User: The target is dynein light chain: MASAMPPAENMPEKKEKLEPQIKSVDMSEDMQAEAIEVAQEAMEKNTIEKDIAQHIKREFDQRKGATWHCIVGRNFGSFVTHETKHFIYFYLGHVAILLFKTQ

The starting nanobody, numbered sequentially along its chain, is: QVQLVESGGGLVQPGGSLRLSCAASGSTSAIGRMGWYRQAPGEQRESVASMGSSGLERYADSVKGRFTISRDNAKNTVALQMNSLKPEDTAVYYCHAKRLRNSKLYDYWGQGTQVTVSS

Computed backbone of the complex, before any changes:
């Protein structure tokens, strides 16, 4: 018998994963959650920012249809035109991730 | 609130199969990755398999090729087909889901279902 049941928790989980910090968004919450999830996986599998961006872009193209763009780096400015409801800009730790779709 | 309810655990012989199922109730929006963790007596809880809402699968090395995760996003259910079961797979299996709320990720856990593999 399990000696410790996981508690039913509604509190933020801080110590197991990099927390997202969403800075700007035009995207459904379902898709935001997916973007964060794919980005966390990309950062687990890759260390080079270009490879992280490639992983995220390719996953979204495959799952959501073309054409997605992804930029991964540290402190950068950006100004882009994107398809409505298909834009997110967030941090995972110290890494900034810009993900958006164009027609 | 998300409530997770597992089913499908039981006693099975080595080499046998079981199918676990988990249903999420409550809020259906922004549930991301769902999956399964397990914990054997005296051991730390470990990830077994999970699937993102877009279908991206993860498996622990110890279960690859034997376990298959599947997910129905419309019903917010996740299932784990466990084949070629070994005594080492004996554990309490917990359904797990991550949900985004107010720009933060939250973890939700089921109560667990016992899987026992014994000759």
């Amino acid at each position: 018998m399990a000696s410790a049941m996981p508690p039913a928790e509604n509190m933020p989980e801080k110590k197991e994963k990099l927390e997202p910090q969403i800075k700007s968004v035009d995207m459904s919450e379902d898709m935001q959650a997916e973007a964060i999830e794919v980005a966390q996986e990309a950062m687990e599998k890759n260390t080079i920012e270009k490879d992280i961006a490639q992983h995220i872009k390719r996953e979204f193209d495959q799952r959501k249809g073309a054409t997605w763009h992804c930029i991964v780096g540290r402190n950068f400015g950006s100004f882009v035109t994107h398809e409505t409801k298909h834009f997110i800009y967030f941090y995972l730790g110290h890494v900034a991730i810009l993900l958006f779709k164009t027609q | 609130q998300v409530q997770l309810v597992e089913s499908g655990g039981g006693l099975v012989q080595p080499g046998g199969s079981l199918r676990l199922s988990c249903a999420a109730s409550g809020s259906t929006s922004a549930i991301g990755r769902m999956g399964w963790y397990r914990q054997a007596p005296g051991e730390q809880r470990e990830s077994v398999a999970s699937m993102g809402s877009s279908g991206l699968e993860r498996y622990a090395d110890s279960v690859k090729g034997r376990f298959t995760i599947s997910r129905d996003n419309a019903k917010n259910t996740v299932a784990l087909q466990m084949n070629s079961l070994k005594p080492e797979d004996t554990a309490v299996y917990y359904c797990h889901a991550k949900r985004l709320r107010n720009s933060k990720l939250y973890d939700y856990w089921g109560q667990g279902t016992q899987v026992t593999v014994s000759s």

Advisor: All structures and binding effects discussed here are inferred by computation, not observed in experiments.

User: What does p.Ser54Arg do in the binder's CDR2?

Advisor: Predicted affinity stays about the same. Ser54 lies against the target's Glu34 and Arg63, with a backbone hydrogen bond to Arg63. In a shifted pose, arginine meets Val38 and forms salt bridges with Glu41 and Glu59, but loses that hydrogen bond and puts its positive charge beside Arg63. These effects may cancel, and serine stays.

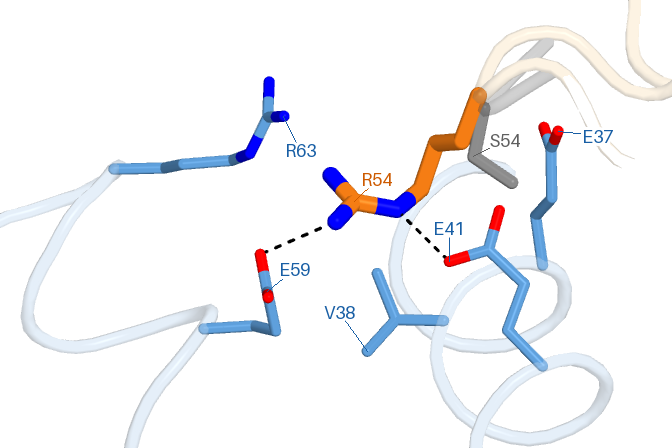
Binder p.Ser54Arg near target Glu41, Glu59 and Arg63, with the old binder overlaid on the new pose (old side chain gray, new orange, target residues blue). The close-ups each come from a single predicted structure, whose polar contacts are dashed; the text goes by what most predictions agree on, which may be fewer bonds.

User: And p.Leu105Val, in CDR3?

Advisor: It leaves the predicted stability of the complex essentially unchanged. Leucine and valine both rest on the target's Pro20, so the shorter hydrophobic side chain seems sufficient, though it offers no advantage. Leu105 is retained.

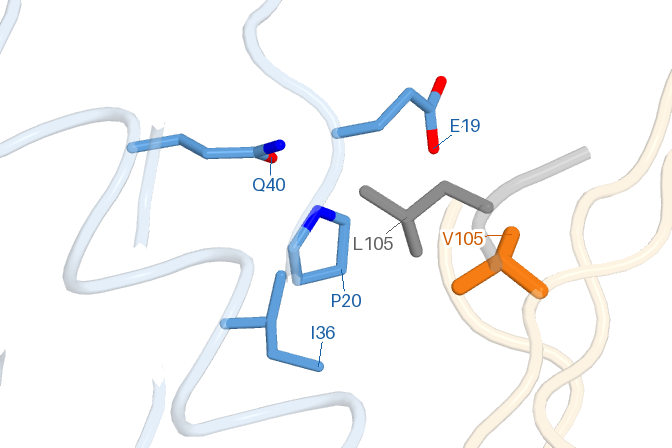
Binder p.Leu105Val with target Glu19, Pro20, Ile36 and Gln40.

User: How does p.Arg33Leu fare in CDR1?

Advisor: This substitution is predicted to destabilize the complex. Arg33 lies along the target's Glu37 and forms salt bridges with it and Glu41, on an acidic helix face. Leucine cannot pair with those charges, a likely cause of the decline, although this design's placement is too uncertain to describe its contacts. Arginine stays.

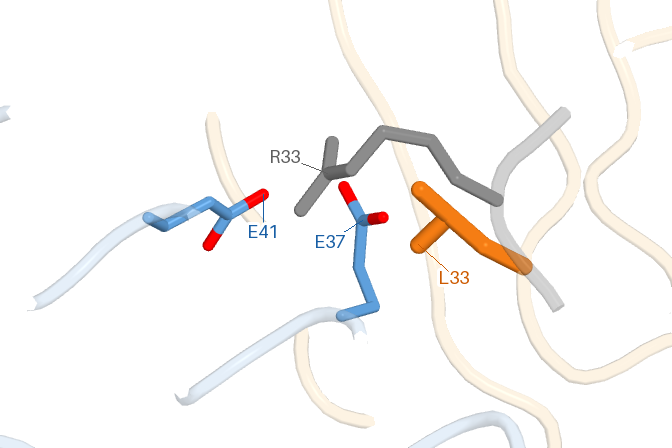
Binder p.Arg33Leu with target Glu37 and Glu41.

User: What about p.Asp107Ser, in CDR3?

Advisor: Predicted affinity holds roughly level. Asp107 sits near the target's Glu13, bringing two negative charges together. Serine removes that pairing and touches Met11 as the pose moves, yet neither change yields a net gain. The starting nanobody remains the best design so far.

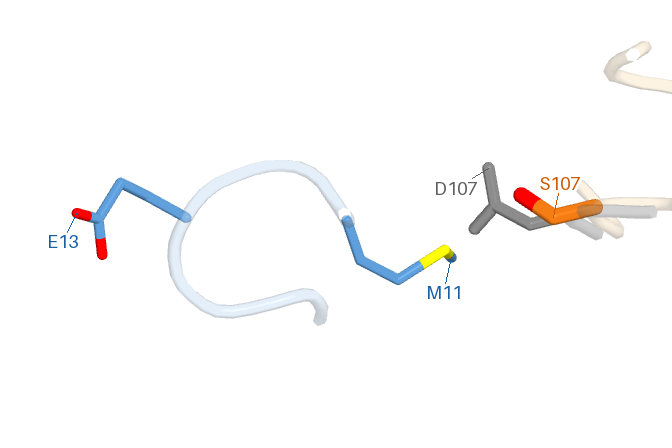
Binder p.Asp107Ser with target Met11 and Glu13.

User: And p.Asp107Gln at the same position?

Advisor: Again, there is no clear change in predicted stability. Glutamine also removes the charge near the target's Glu13, but only grazes Ala8. In the adjusted pose, the binder's Lys98 approaches the similarly charged target Lys17, while binder Asn102 gains a backbone hydrogen bond to target Glu29. Aspartate is kept.

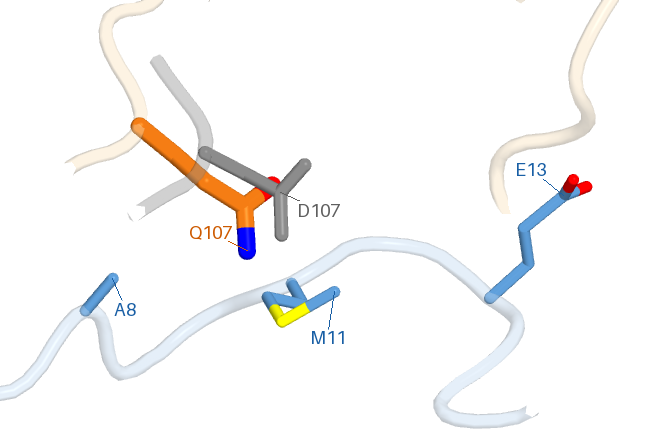
Binder p.Asp107Gln with target Ala8, Met11 and Glu13.

User: What happens with p.Ile31Leu in CDR1?

Advisor: Predicted affinity is about equal to that of the best design so far. Both isomers merely brush the target's Asp30, so reshaping this side chain probably matters little to the interface. Ile31 stays.

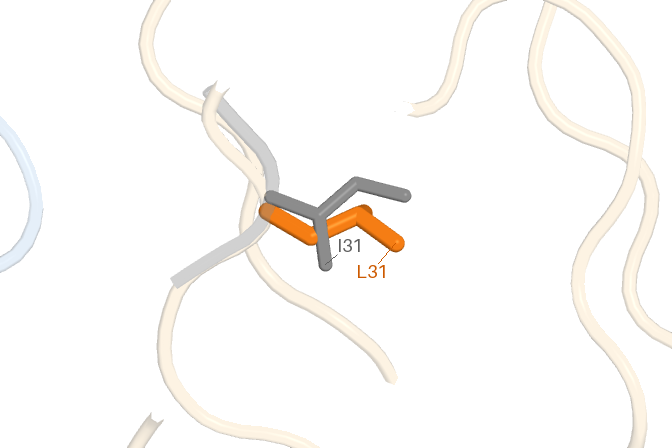
Binder p.Ile31Leu, with no target residue near enough to draw.

User: What does the neighboring substitution p.Gly32Leu do?

Advisor: It is predicted to stabilize the complex. Glycine hardly reaches the target's Glu37, whereas leucine settles against Ala33, Ile36 and Glu37 on the helix. Covering this partly hydrophobic patch plausibly explains the gain. The pose also moves: binder Leu100 reaches target Ile22 and binder Asn102 makes a backbone hydrogen bond to Glu29, while Arg33 loses its salt bridge to Glu41. The Leu32 design becomes the best so far.

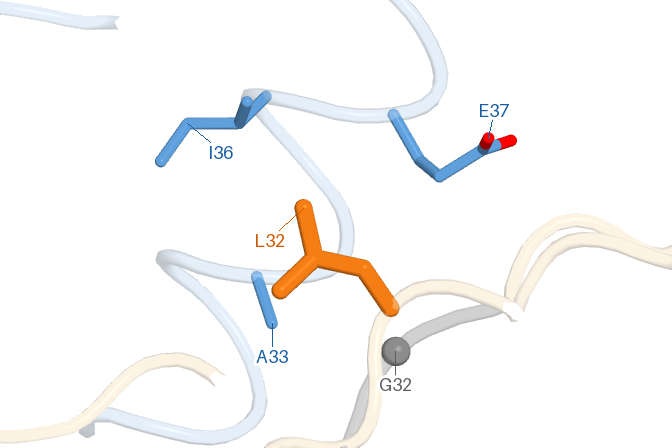
Binder p.Gly32Leu with target Ala33, Ile36 and Glu37.

User: On that background, what does p.Ser54Leu do?

Advisor: The complex is predicted to be about as stable as before. Leucine trades serine's backbone hydrogen bond to the target's Arg63 for one to Glu37, and lies against Glu34, Glu37 and Arg63. As the binder repositions, its CDR2 gains further hydrogen bonds to Glu37, but its Leu32 and Arg33 lose their contact and salt bridge, respectively, with that glutamate. This looks like an even exchange, and serine stays.

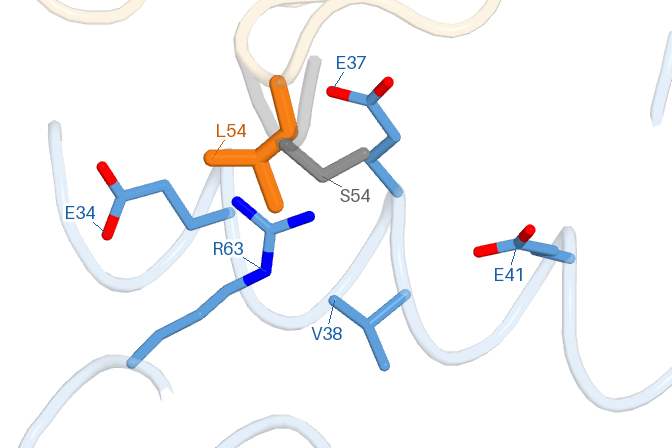
Binder p.Ser54Leu with target Glu34, Glu37, Val38, Glu41 and Arg63.

User: How about p.Leu56Gly, also in CDR2?

Advisor: Little changes in predicted affinity. Leu56 leans on the target's Glu41, and glycine keeps only a faint touch there. That suggests leucine's contact contributes little, but removing it brings no benefit, so the substitution is not carried forward.

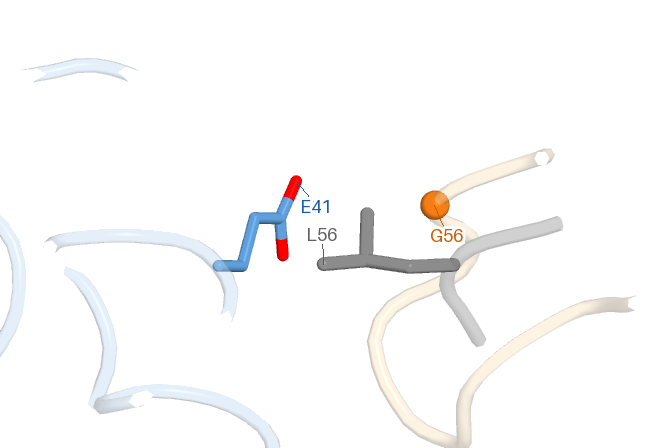
Binder p.Leu56Gly with target Glu41.

User: What is the effect of p.Asp107Pro?

Advisor: It is predicted to be roughly neutral for the complex. Proline removes the negative charge near the target's Glu13 and makes no consistent contact of its own. With serine and glutamine giving similar results, that repulsion appears to cost little. Asp107 remains.

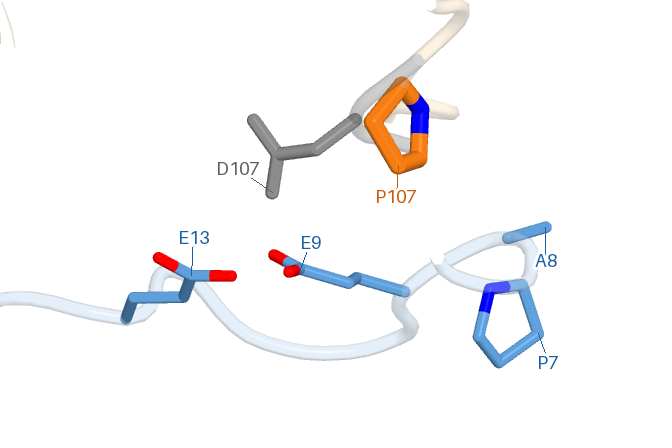
Binder p.Asp107Pro with target Pro7, Ala8, Glu9 and Glu13.

User: And p.Ala30His, in CDR1?

Advisor: Predicted affinity decreases. Ala30 sits against the target's Glu29 and hydrogen bonds to Asp30 through the backbone. Histidine contacts both and has a hydrogen bond to Asp30, but the pose changes. Despite new contacts elsewhere, binder Leu32 loses its contact with target Glu37, Arg33 loses its salt bridge there, and Leu100 leaves target Ile22. The larger ring may push the binder out of a better arrangement. Alanine stays.

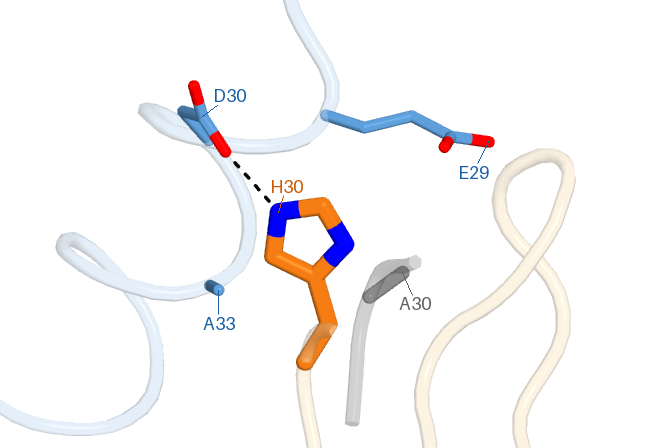
Binder p.Ala30His with target Glu29, Asp30 and Ala33.

User: What follows from p.Leu100Ser in CDR3?

Advisor: It is predicted to destabilize the complex greatly. Leu100 nestles among the target's strand residue Ile22 and helix residues Gln32, Ala33 and Ile36. A small, polar serine probably cannot fill this largely hydrophobic site, though no reliable binding arrangement emerges to show what it does. Leucine is kept.

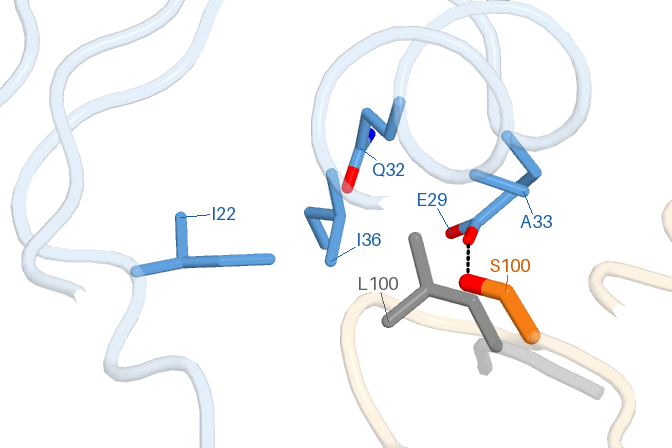
Binder p.Leu100Ser with target Ile22, Glu29, Gln32, Ala33 and Ile36.

User: How does p.Ser53Val turn out in CDR2?

Advisor: Predicted affinity increases by a large margin. Serine only skims the target's Ala33, Glu34 and Glu37, while valine presses against them. Its branched, nonpolar side chain probably fits well against alanine's methyl group and the glutamates' hydrocarbon stems. In the shifted pose, binder Ser54 also reaches Glu37, although Leu100 slips off Ala33 and Ile36. The design with Leu32 and Val53 is now the best so far.

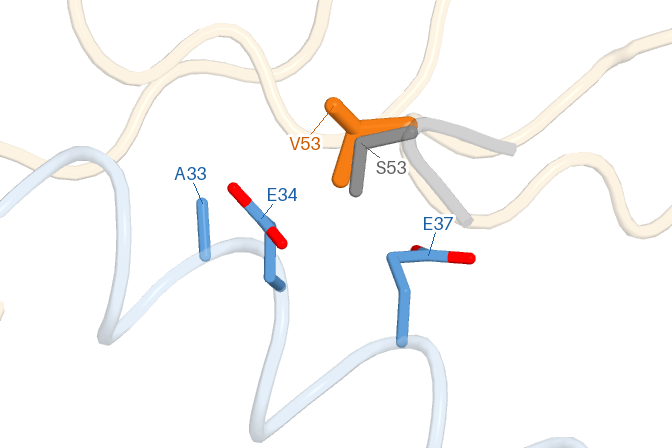
Binder p.Ser53Val with target Ala33, Glu34 and Glu37.

User: What does p.Leu32Thr do to that design?

Advisor: Predicted stability is much the same. Threonine keeps leucine's contacts with the target's Ala33 and Glu37 but gives up Ile36, which the binder's Leu100 picks up again. Position 32 therefore seems to need a side chain that reaches the helix, not necessarily leucine. Leu32 is carried forward.

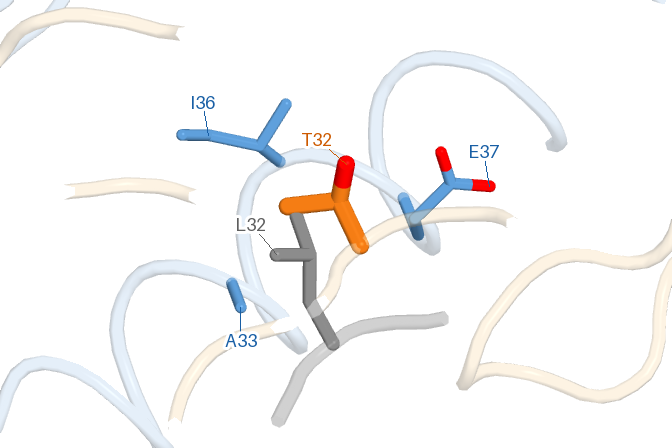
Binder p.Leu32Thr with target Ala33, Ile36 and Glu37.

User: And p.Arg101Glu, in CDR3?

Advisor: The predicted result is a destabilized complex. Arg101 forms a salt bridge with the target's Glu29, whereas glutamate finds no lasting partner. The pose shifts, and binder Val53 loses contact with target Ala33 and Glu37, although Leu100 regains Ile36. Reversing the charge beside an acidic residue probably accounts for the decline, perhaps partly through that movement. Arginine stays.

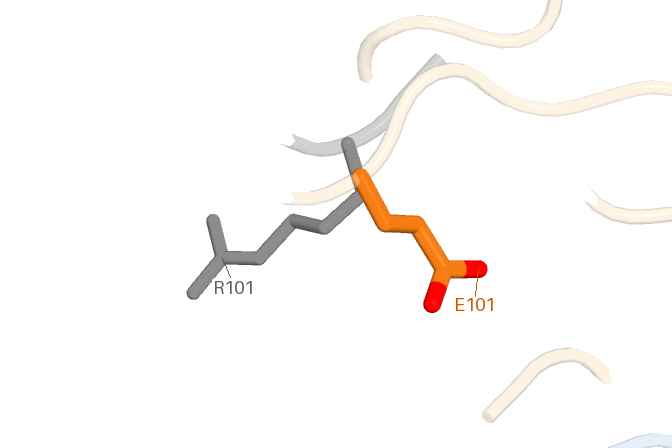
Binder p.Arg101Glu, with the old binder overlaid on the new pose and no target residue near enough to draw.

User: What does p.Leu56Phe do?

Advisor: Here predicted affinity increases. Leucine contacts the target's Glu41, while phenylalanine extends to Glu44 as well, a turn farther along the helix. Binder Ser54 loses its contact with Glu37. Since glycine does about as well as leucine, the benefit probably comes from the ring's broader coverage. Phe56 joins Leu32 and Val53 in the best design so far.

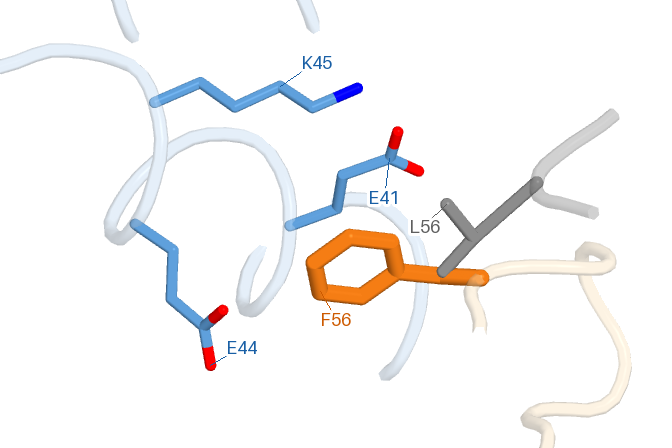
Binder p.Leu56Phe with target Glu41, Glu44 and Lys45.

User: And p.Phe56Tyr?

Advisor: Predicted affinity hardly moves. Tyrosine keeps the contacts with the target's Glu41 and Glu44 and adds a hydrogen bond to Glu44. That bond may simply replace one with water, leaving the ring as the useful feature. Phenylalanine is retained.

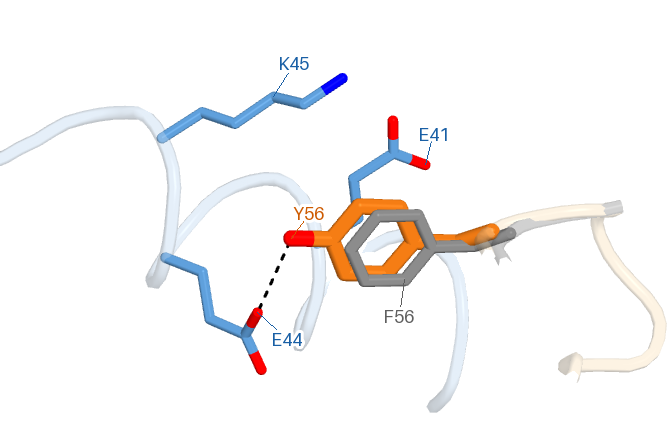
Binder p.Phe56Tyr with target Glu41, Glu44 and Lys45.

User: Which design is best overall?

Advisor: It is the one carrying p.Gly32Leu, p.Ser53Val and p.Leu56Phe. Its interface is modelled with confidence, and its predicted affinity is far higher than the starting nanobody's. Its sequence is: QVQLVESGGGLVQPGGSLRLSCAASGSTSAILRMGWYRQAPGEQRESVASMGVSGFERYADSVKGRFTISRDNAKNTVALQMNSLKPEDTAVYYCHAKRLRNSKLYDYWGQGTQVTVSS

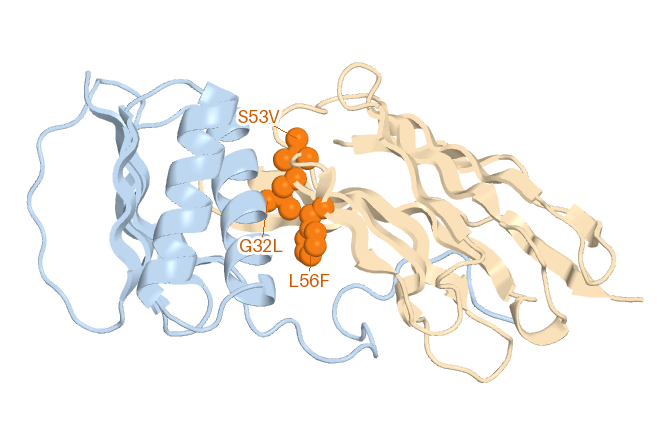
The whole final complex, with the target pale blue, the binder pale orange and the side chains that differ from the start as orange spheres.

User: What does this target want from a binder?

Advisor: The predictions favor close coverage of the target's helix from Glu29 to Glu44, including the hydrocarbon parts of its acidic residues. On the binder, that means leucine or threonine at 32 against target Ala33 and Glu37, valine at 53 against Glu34 and Glu37, and an aromatic ring at 56 over Glu41 and Glu44. Hydrophobic Leu100, against target Ile22 and Gln32, appears to be a key anchor.

They also favor positive charges facing that helix: binder Arg33 pairs with target Glu37, and Arg101 with Glu29. Binder Arg58 and Lys98 pair with target Glu44 and Glu19, though no substitution tests their importance.

The changes to avoid, by these predictions, are a small polar residue at 100, loss of the charge at 33, an acidic residue at 101 and a bulky histidine in place of Ala30. Binder positions 31, 54, 105 and 107 tolerate the substitutions tried without gaining from them, so an added salt bridge or a removed repulsion does not by itself raise predicted affinity.